Substitutions in a nanobody designed against the mitochondrial 10 kDa heat shock protein

The target is the mitochondrial 10 kDa heat shock protein: IKFLPLFDRVLVERFTAETVTKGGIMLPEKSQGKVLQATVVAVGPGSVTQKGEIHPVSVKVGEKVLLPEYGGTKVILDDKDYFLFRDADILGKYVE

The starting nanobody, numbered sequentially like the target, is: QVQLAETGGGLVQPGGARTLSCAASESISSLHSMGWYRQAPGKPRELVAEITKYGRATYGDSLKGRFTISRDNAANTVNLQMNNLAPEDTALYYCNARWASEYLLTTYWGQGTQVTVSS

The predicted pose of the binder on its target:
């Protein structure tokens, strides 16, 4: 399947929560809180300004980002979970 | 249009080991991720292992510790080492790849290779 985000939407892949410590011990369920770090896997072309200009999204494919605790839309693509956020809702990106 | 070719399937005795290999028609360093899924008859397809081009590997819940995924950039393959195989590991094993262009995420699947663990 192919997926193209529209407008200022950004498709991300959340990091996998670690369920096992380095020693191989399973973590308790409550220690597996929502993972807020993600990798950008696709971006929309951006939003259209009142003058008809394209305002591109602020992130690029491959960048690591910090997501809000709330929001986003889950998208399942070929048996894998992805999440769709508006550009403005992404809290930041990690550089270098 | 990435083409994927699985090899390494076949019959194996319980407790045995086997390595599956997946060759890609494109450089694996340019793919966002490659991985292995499996499907036994009458069951949904499930993740076995996946590795991203950034080096992060993810495993199915029941498979951690027995299966190891790795990349071989020189051979342009992604390999799945399976140890201590049991009859419940009998399935059709699919290679997949996910390609992330700037605007498009695309998933490719191989034809699958059968692994049969006979009791």
């Amino acid at each position: 399947i192919k997926f193209l985000p529209l407008f200022d939407r950004v498709l991300v892949e959340r990091f996998t929560a670690e369920t096992v410590t380095k020693g191989g011990i399973m973590l308790p369920e409550k220690s597996q809180g929502k993972v807020l770090q993600a990798t950008v896997v696709a971006v929309g072309p951006g939003s259209v300004t009142q003058k008809g200009e394209i305002h591109p999204v602020s992130v690029k494919v491959g960048e690591k980002v910090l997501l809000p605790e709330y929001g986003g839309t889950k998208v399942i693509l070929d048996d894998k979970d992805y999440f769709l956020f508006r550009d403005a809702d992404i809290l930041g990106k990690y550089v270098e | 249009q990435v083409q994927l070719a699985e090899t390494g399937g076949g019959l194996v005795q319980p407790g045995g080991a086997r390595t599956l290999s997946c060759a890609a028609s494109e450089s694996i360093s340019s793919l966002h991720s490659m991985g292995w899924y499996r499907q036994a008859p009458g069951k949904p397809r499930e993740l076995v292992a996946e590795i991203t081009k950034y080096g992060r590997a993810t495993y199915g819940d029941s498979l951690k510790g027995r299966f190891t995924i790795s990349r071989d950039n020189a051979a342009n393959t992604v390999n799945l080492q399976m140890n201590n195989l049991a009859p419940e590991d009998t399935a059709l094993y699919y290679c997949n790849a996910r390609w992330a262009s700037e605007y498009l995420l695309t998933t490719y699947w191989g034809q699958g290779t059968q692994v049969t663990v006979s009791s």

All structures and outcomes described here are computed predictions, not measurements.

Round 1 puts phenylalanine in place of His32 in the binder's CDR1, and the change seems to hurt predicted binding. The histidine hydrogen-bonds to target Glu13 and rests against target Val41. A phenyl ring cannot make that bond, which may explain the loss, though the variant has no reliable placement.

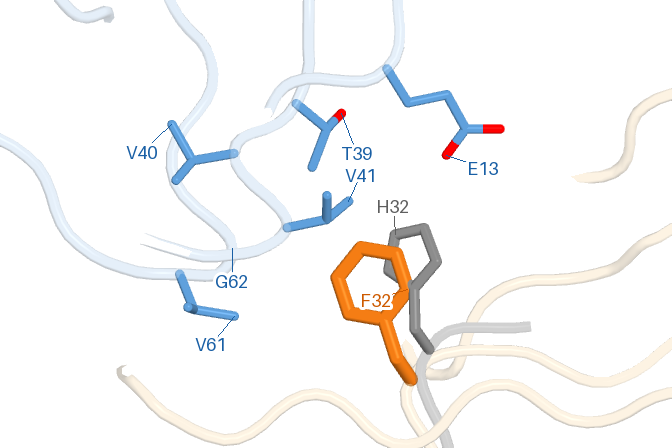
Phenylalanine (orange) in place of binder His32 (gray), with target residues including Glu13 and Val41 in blue. Here and below, any dashes link polar atoms that lie close in one sampled model; the text goes by what most predictions agree on, which may be fewer bonds.

With glycine in place of Leu104 in CDR3, the modelled association deteriorates sharply in round 2. The leucine lies against Lys2, Phe3 and Leu4 near the target's N-terminus. Glycine removes the side chain and loosens the backbone, and either could be costly.

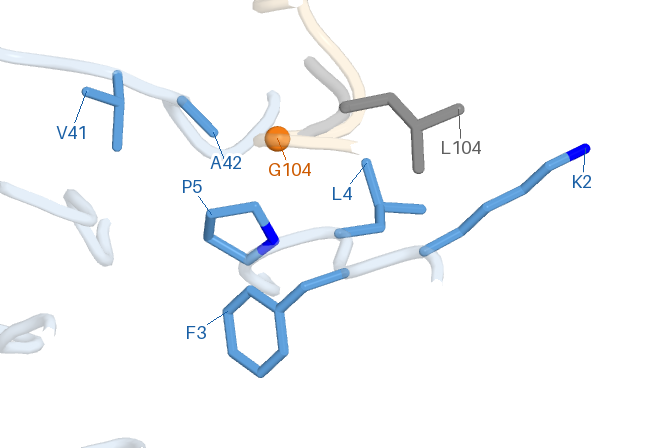
Glycine in place of Leu104, overlaid on the earlier pose near target Lys2, Phe3 and Leu4.

In round 3, valine in place of Tyr103 in CDR3 greatly decreases predicted affinity. The tyrosine covers target Val43 and Gly44, and a short, branched valine probably cannot reach across the same surface.

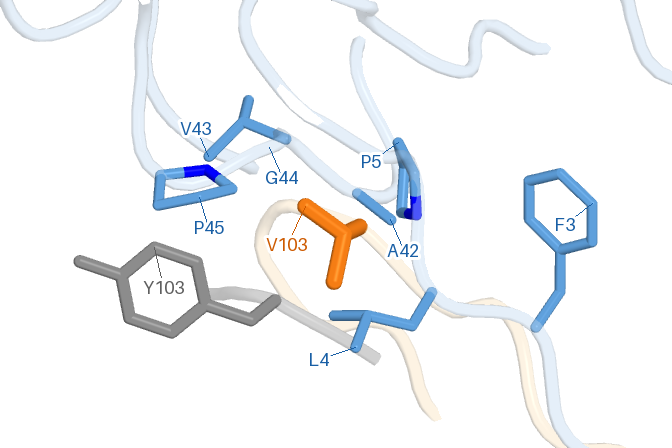
Valine in place of Tyr103, overlaid on the earlier pose near target Val43 and Gly44.

Carrying leucine in place of Arg98 in CDR3, the round 4 binder forms a far weaker predicted interaction than the working design, which is still the starting sequence. Although close to the target's positive Lys80, the arginine hydrogen-bonds to target Tyr82 and the backbone of Leu77 and Asp78. Leucine removes the like charge but also those bonds, apparently a poor trade.

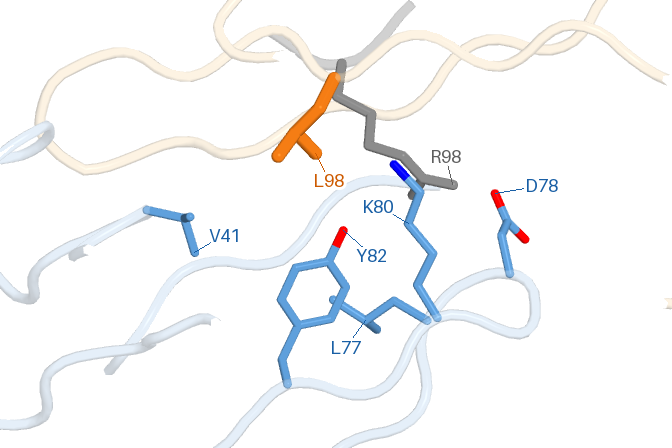
Leucine in place of Arg98, with target Leu77, Asp78, Lys80 and Tyr82.

Once asparagine is introduced in place of Thr107 in round 5, the computed interaction weakens greatly. This CDR3 threonine pairs its backbone with target Ile1, and both touches and hydrogen-bonds to target Asp78. Asparagine is polar too, so the missing property may be threonine's branched shape, which favors an extended backbone.

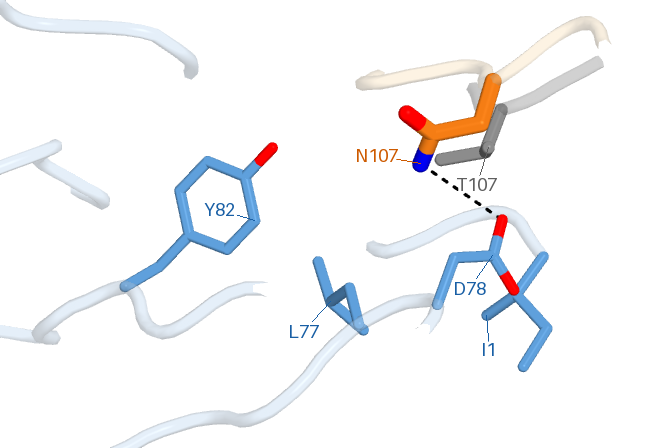
Asparagine in place of Thr107, with target Ile1 and Asp78.

The round 6 mutant, with arginine in place of Glu102 in CDR3, is expected to bind far less avidly than the working design. The glutamate makes a main-chain hydrogen bond with target Val43. Arginine could in principle keep it, so that contact does not explain the loss.

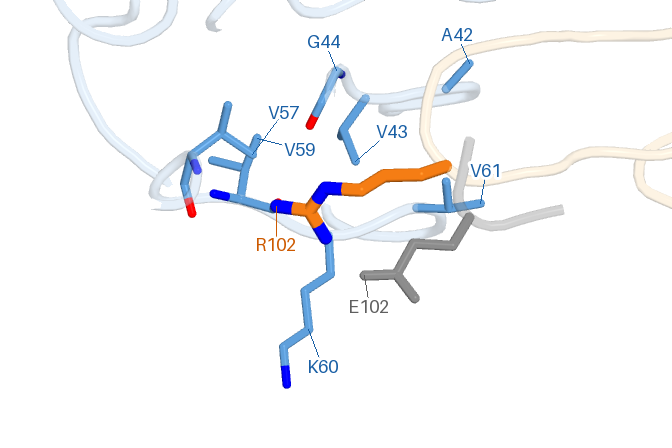
Arginine in place of Glu102, overlaid on the earlier pose near target Val43, Lys60 and Val61.

Round 7 tries glutamine in place of Arg98, which seems to hurt predicted binding badly. Glutamine can donate hydrogen bonds but is shorter and uncharged. Since leucine also fails, bonding to the target around Asp78 and Tyr82 probably takes arginine's reach or its guanidinium group.

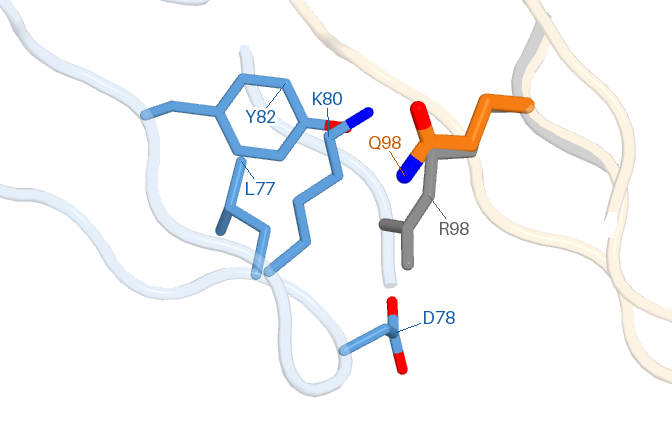
Glutamine in place of Arg98, overlaid on the earlier pose near target Leu77, Asp78 and Tyr82.

With lysine in place of Arg56, arginine in place of Tyr103 and glutamate in place of Leu105, the modelled association deteriorates steeply in round 8. In the working design, Arg56 in CDR2 leans on target Phe15, and Leu105 in CDR3 nestles among target Leu11, Val41 and Tyr82. A carboxylate in that nonpolar patch is a plausible culprit, but the substitutions are not separated here.

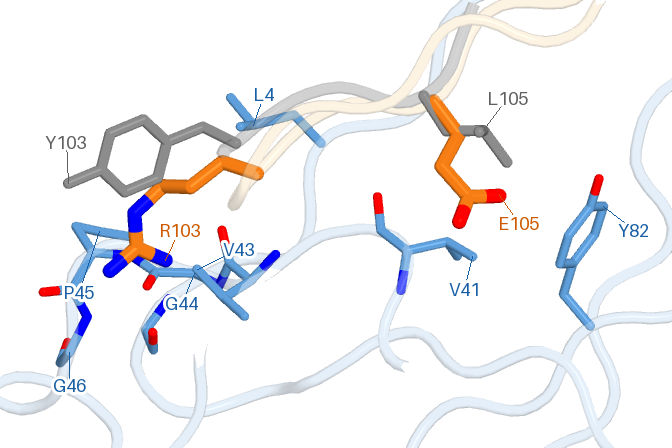
Arginine in place of Tyr103 and glutamate in place of Leu105, overlaid on the earlier pose near target Val41, Val43 and Tyr82.

In round 9, isoleucine in place of Glu102 decreases predicted affinity by a wide margin. A hydrophobic residue might look suitable beside target Val43, but the model finds no dependable arrangement for this variant.

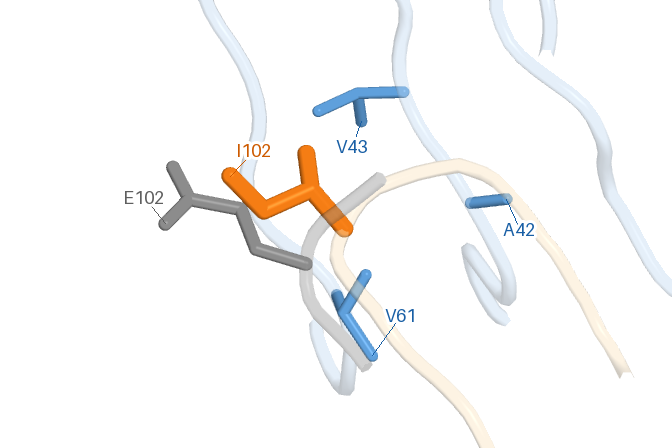
Isoleucine in place of Glu102, overlaid on the earlier pose near target Ala42, Val43 and Val61.

Carrying serine in place of Glu102, the round 10 binder forms a weaker predicted interaction than the working design, though the loss is milder than with arginine or isoleucine. All these replacements remove a negative charge, which may matter in a way the backbone bond to target Val43 does not reveal.

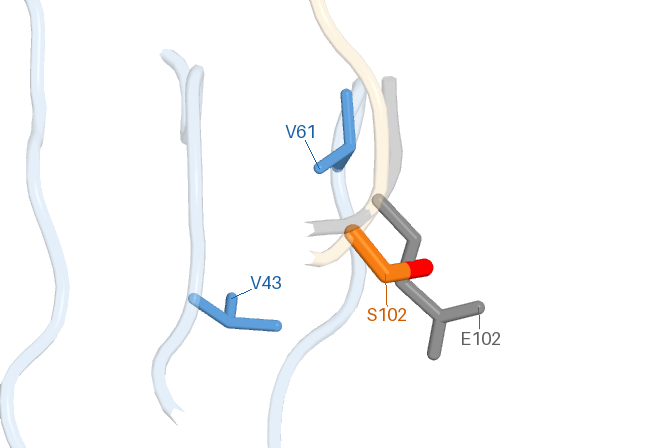
Serine in place of Glu102, with target Val43 and Val61.

Once lysine is introduced in place of Tyr54 in CDR2, in round 11, the computed interaction strengthens. The tyrosine only grazes target Thr39 and Gly62, and the lysine just brushes Gly62, so direct contacts offer little explanation. Lys54 joins the working design.

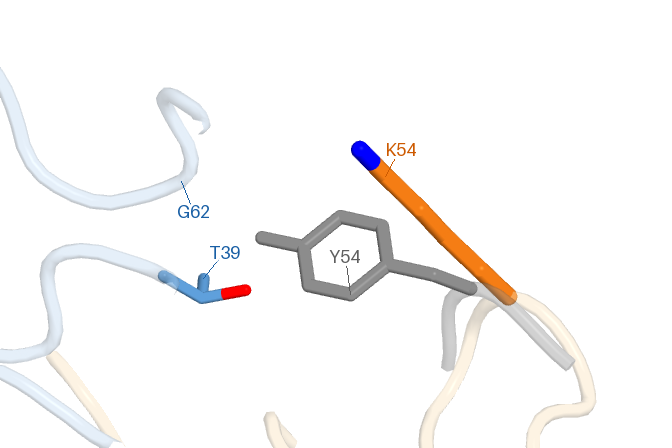
Lysine in place of Tyr54, with target Thr39 and Gly62.

The round 12 mutant, with lysine in place of His32, leucine in place of Arg98 and arginine in place of Glu102, is expected to bind much less avidly than the working design. The latter two substitutions were each very damaging alone. Lysine might pair with target Glu13, histidine's partner, but no trustworthy structure supports that, and its own effect is unknown.

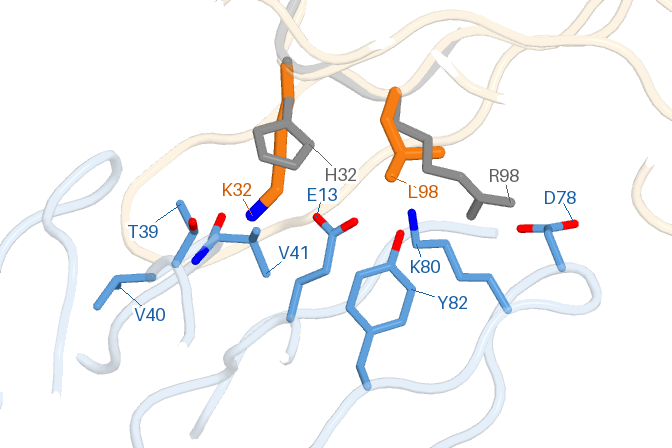
Leucine in place of Arg98 and lysine in place of His32, overlaid on the earlier pose near target Glu13, Asp78 and Tyr82.

Round 13 combines tyrosine in place of Thr58, phenylalanine in place of Tyr103 and tryptophan in place of Leu105, and the set seems to hurt predicted binding severely. Thr58 in CDR2 hydrogen-bonds to target Thr16, while Tyr103 now spans target Val43, Gly44 and Pro45. Losing the threonine's bond, dropping the hydroxyl at 103 or crowding the leucine's site could each contribute.

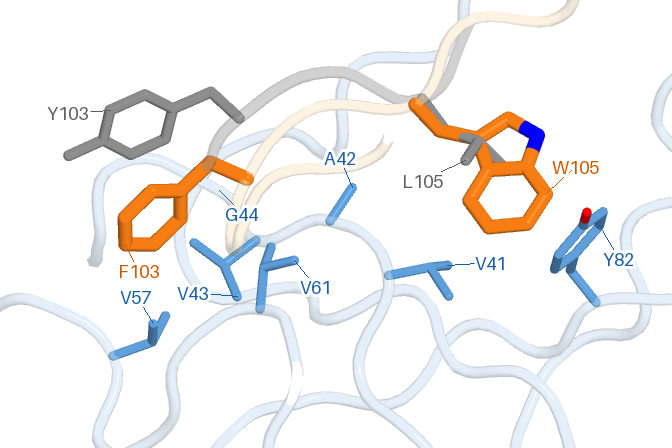
Tryptophan in place of Leu105 and phenylalanine in place of Tyr103, overlaid on the earlier pose near target Val41, Val43 and Tyr82.

With isoleucine in place of Arg56, the modelled association seems to hold in round 14. Packing against target Phe15 gives way to a glancing contact with target Thr19, suggesting that the arginine's contact is dispensable. With no clear gain, the working design keeps Arg56.

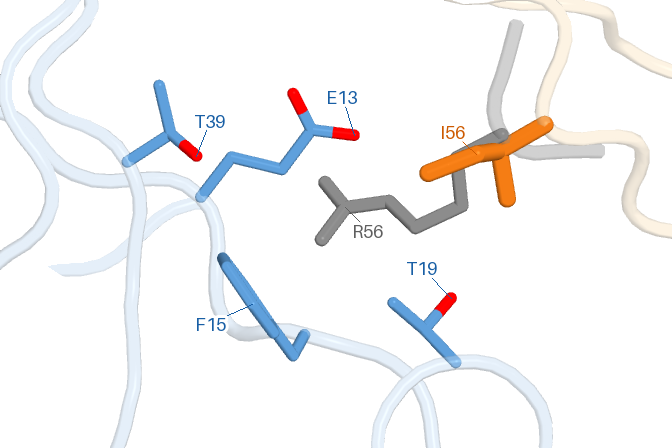
Isoleucine in place of Arg56, with target Phe15 and Thr19.

In round 15, arginine in place of Tyr103 increases predicted affinity and is carried forward. The arginine keeps contact with target Gly44 and Pro45 and exchanges Val43 for Leu4. No salt bridge appears, so its long side chain may simply lie well across this surface. That points to the other substitutions as the likelier trouble in round 8.

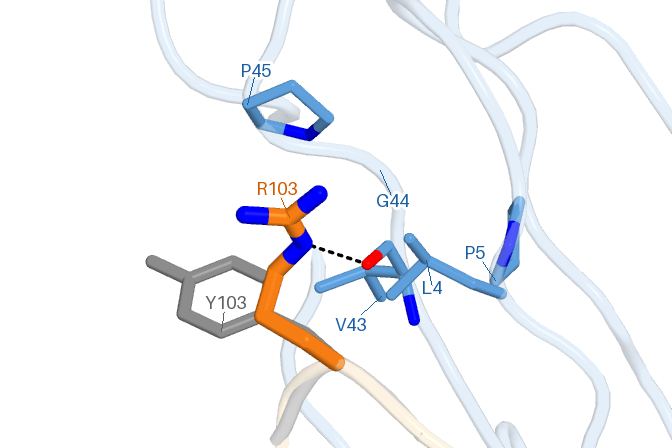
Arginine in place of Tyr103, with target Leu4, Gly44 and Pro45.

Carrying isoleucine in place of Ser101, tyrosine in place of Arg103 and proline in place of Leu104, the round 16 binder forms a far weaker predicted interaction than the working design. Tyrosine reverses the previous gain, and isoleucine adds bulk where serine skims target Val41, Ala42 and Val61. Proline constrains CDR3 and removes the leucine that meets the target's N-terminal stretch. The blame cannot be apportioned.

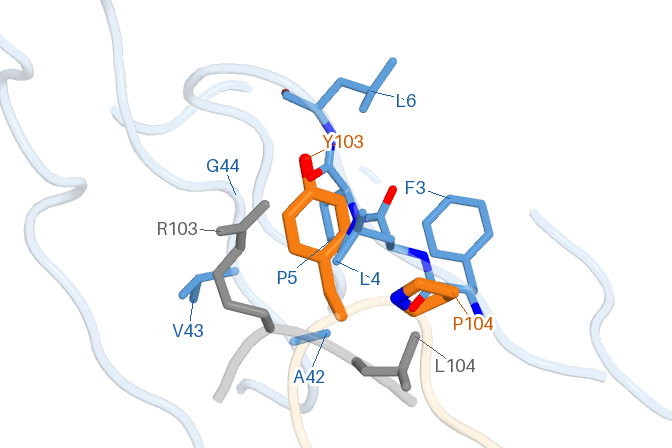
Tyrosine in place of Arg103 and proline in place of Leu104, overlaid on the earlier pose near target Phe3, Leu4 and Val43.

Once round 17 introduces isoleucine in place of Ala57, glycine in place of Ser101 and methionine in place of Leu105, the computed interaction strengthens, and all three enter the working design. The binder also shifts on the target. Ile57 in CDR2 pairs its backbone with target Val20, where alanine had no steady partner, and Gly101 only brushes target Val61. Whereas Leu105 bonded to the backbone of target Phe3, Met105 bonds to that of Val41 and lies against Val41 and Val61.

Elsewhere, binder His32 leaves target Glu13 and Val41 for Gly62, binder Arg98 gains a salt bridge with Glu13, and framework Tyr37 loses target Asp79. The flexibility of glycine and methionine may let CDR3 settle differently, but no single substitution can be credited.

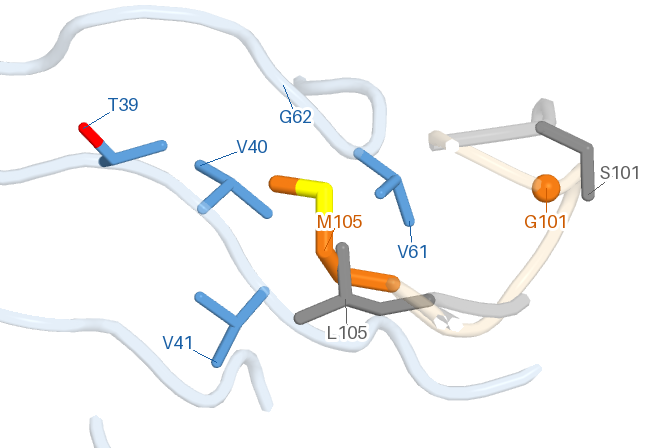
Methionine in place of Leu105 and glycine in place of Ser101, with the old binder overlaid on the new pose near target Val41 and Val61.

The round 18 mutant, with aspartate in place of Gly55 in CDR2, is expected to bind about as well as the working design. Glycine has no consistent contact, whereas aspartate meets target Lys22 in a salt bridge. The cost of desolvating the charges or losing glycine's freedom may cancel the benefit, and Gly55 stays.

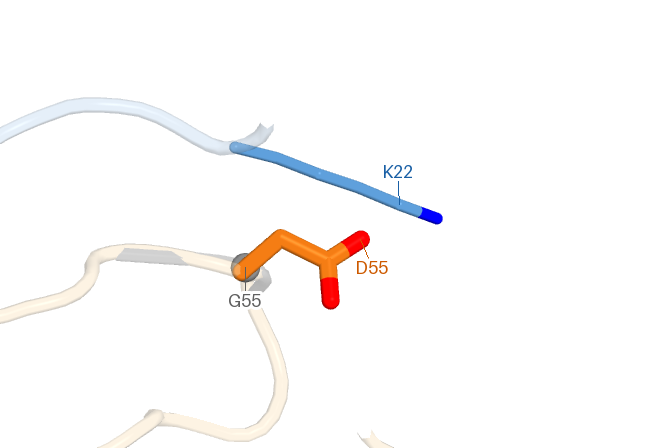
Aspartate in place of Gly55, with target Lys22.

The best design overall comes from round 17 and carries Lys54, Ile57, Gly101, Arg103 and Met105. It is predicted to bind far better than the starting nanobody, with moderate confidence in the modelled interface.

Its sequence is: QVQLAETGGGLVQPGGARTLSCAASESISSLHSMGWYRQAPGKPRELVAEITKKGRITYGDSLKGRFTISRDNAANTVNLQMNNLAPEDTALYYCNARWAGERLMTTYWGQGTQVTVSS

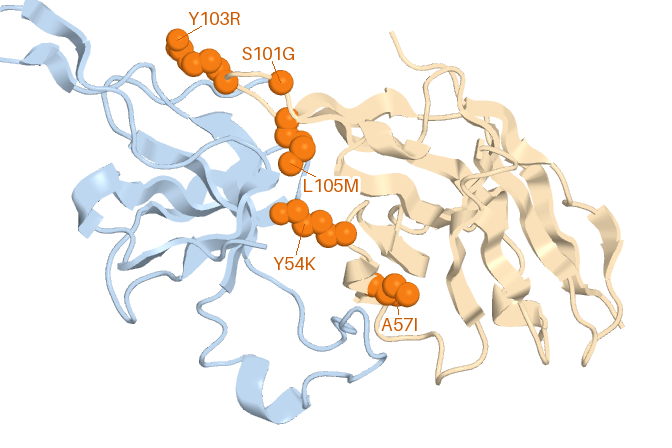
The final complex, with the target pale blue, the binder pale orange and side chains that differ from the start as orange spheres.

Against this target, the predictions favor a CDR3 that hydrogen-bonds to the backbone of target Val41 and Val43 and covers the largely nonpolar surface nearby. They favor a long side chain at binder position 103, best arginine, over target Val43 and Pro45, and leucine at 104 against target Lys2 and Leu4. Methionine at 105 suits target Val41 and Val61, at least alongside Gly101 and Ile57, whose backbone ties CDR2 to target Val20. Binder Arg98 and His32 supply polar contacts, finally with target Glu13 and Gly62 respectively, and lysine is preferred to tyrosine at 54.

Judging from rounds before the shift, the things to avoid are replacing the binder's His32, Arg98, Glu102 or Thr107, shrinking 103 or 104, and, less certainly, putting charge or great bulk at 105. Positions 55 and 56 tolerate the substitutions tried, but an added salt bridge at 55 brings no predicted gain.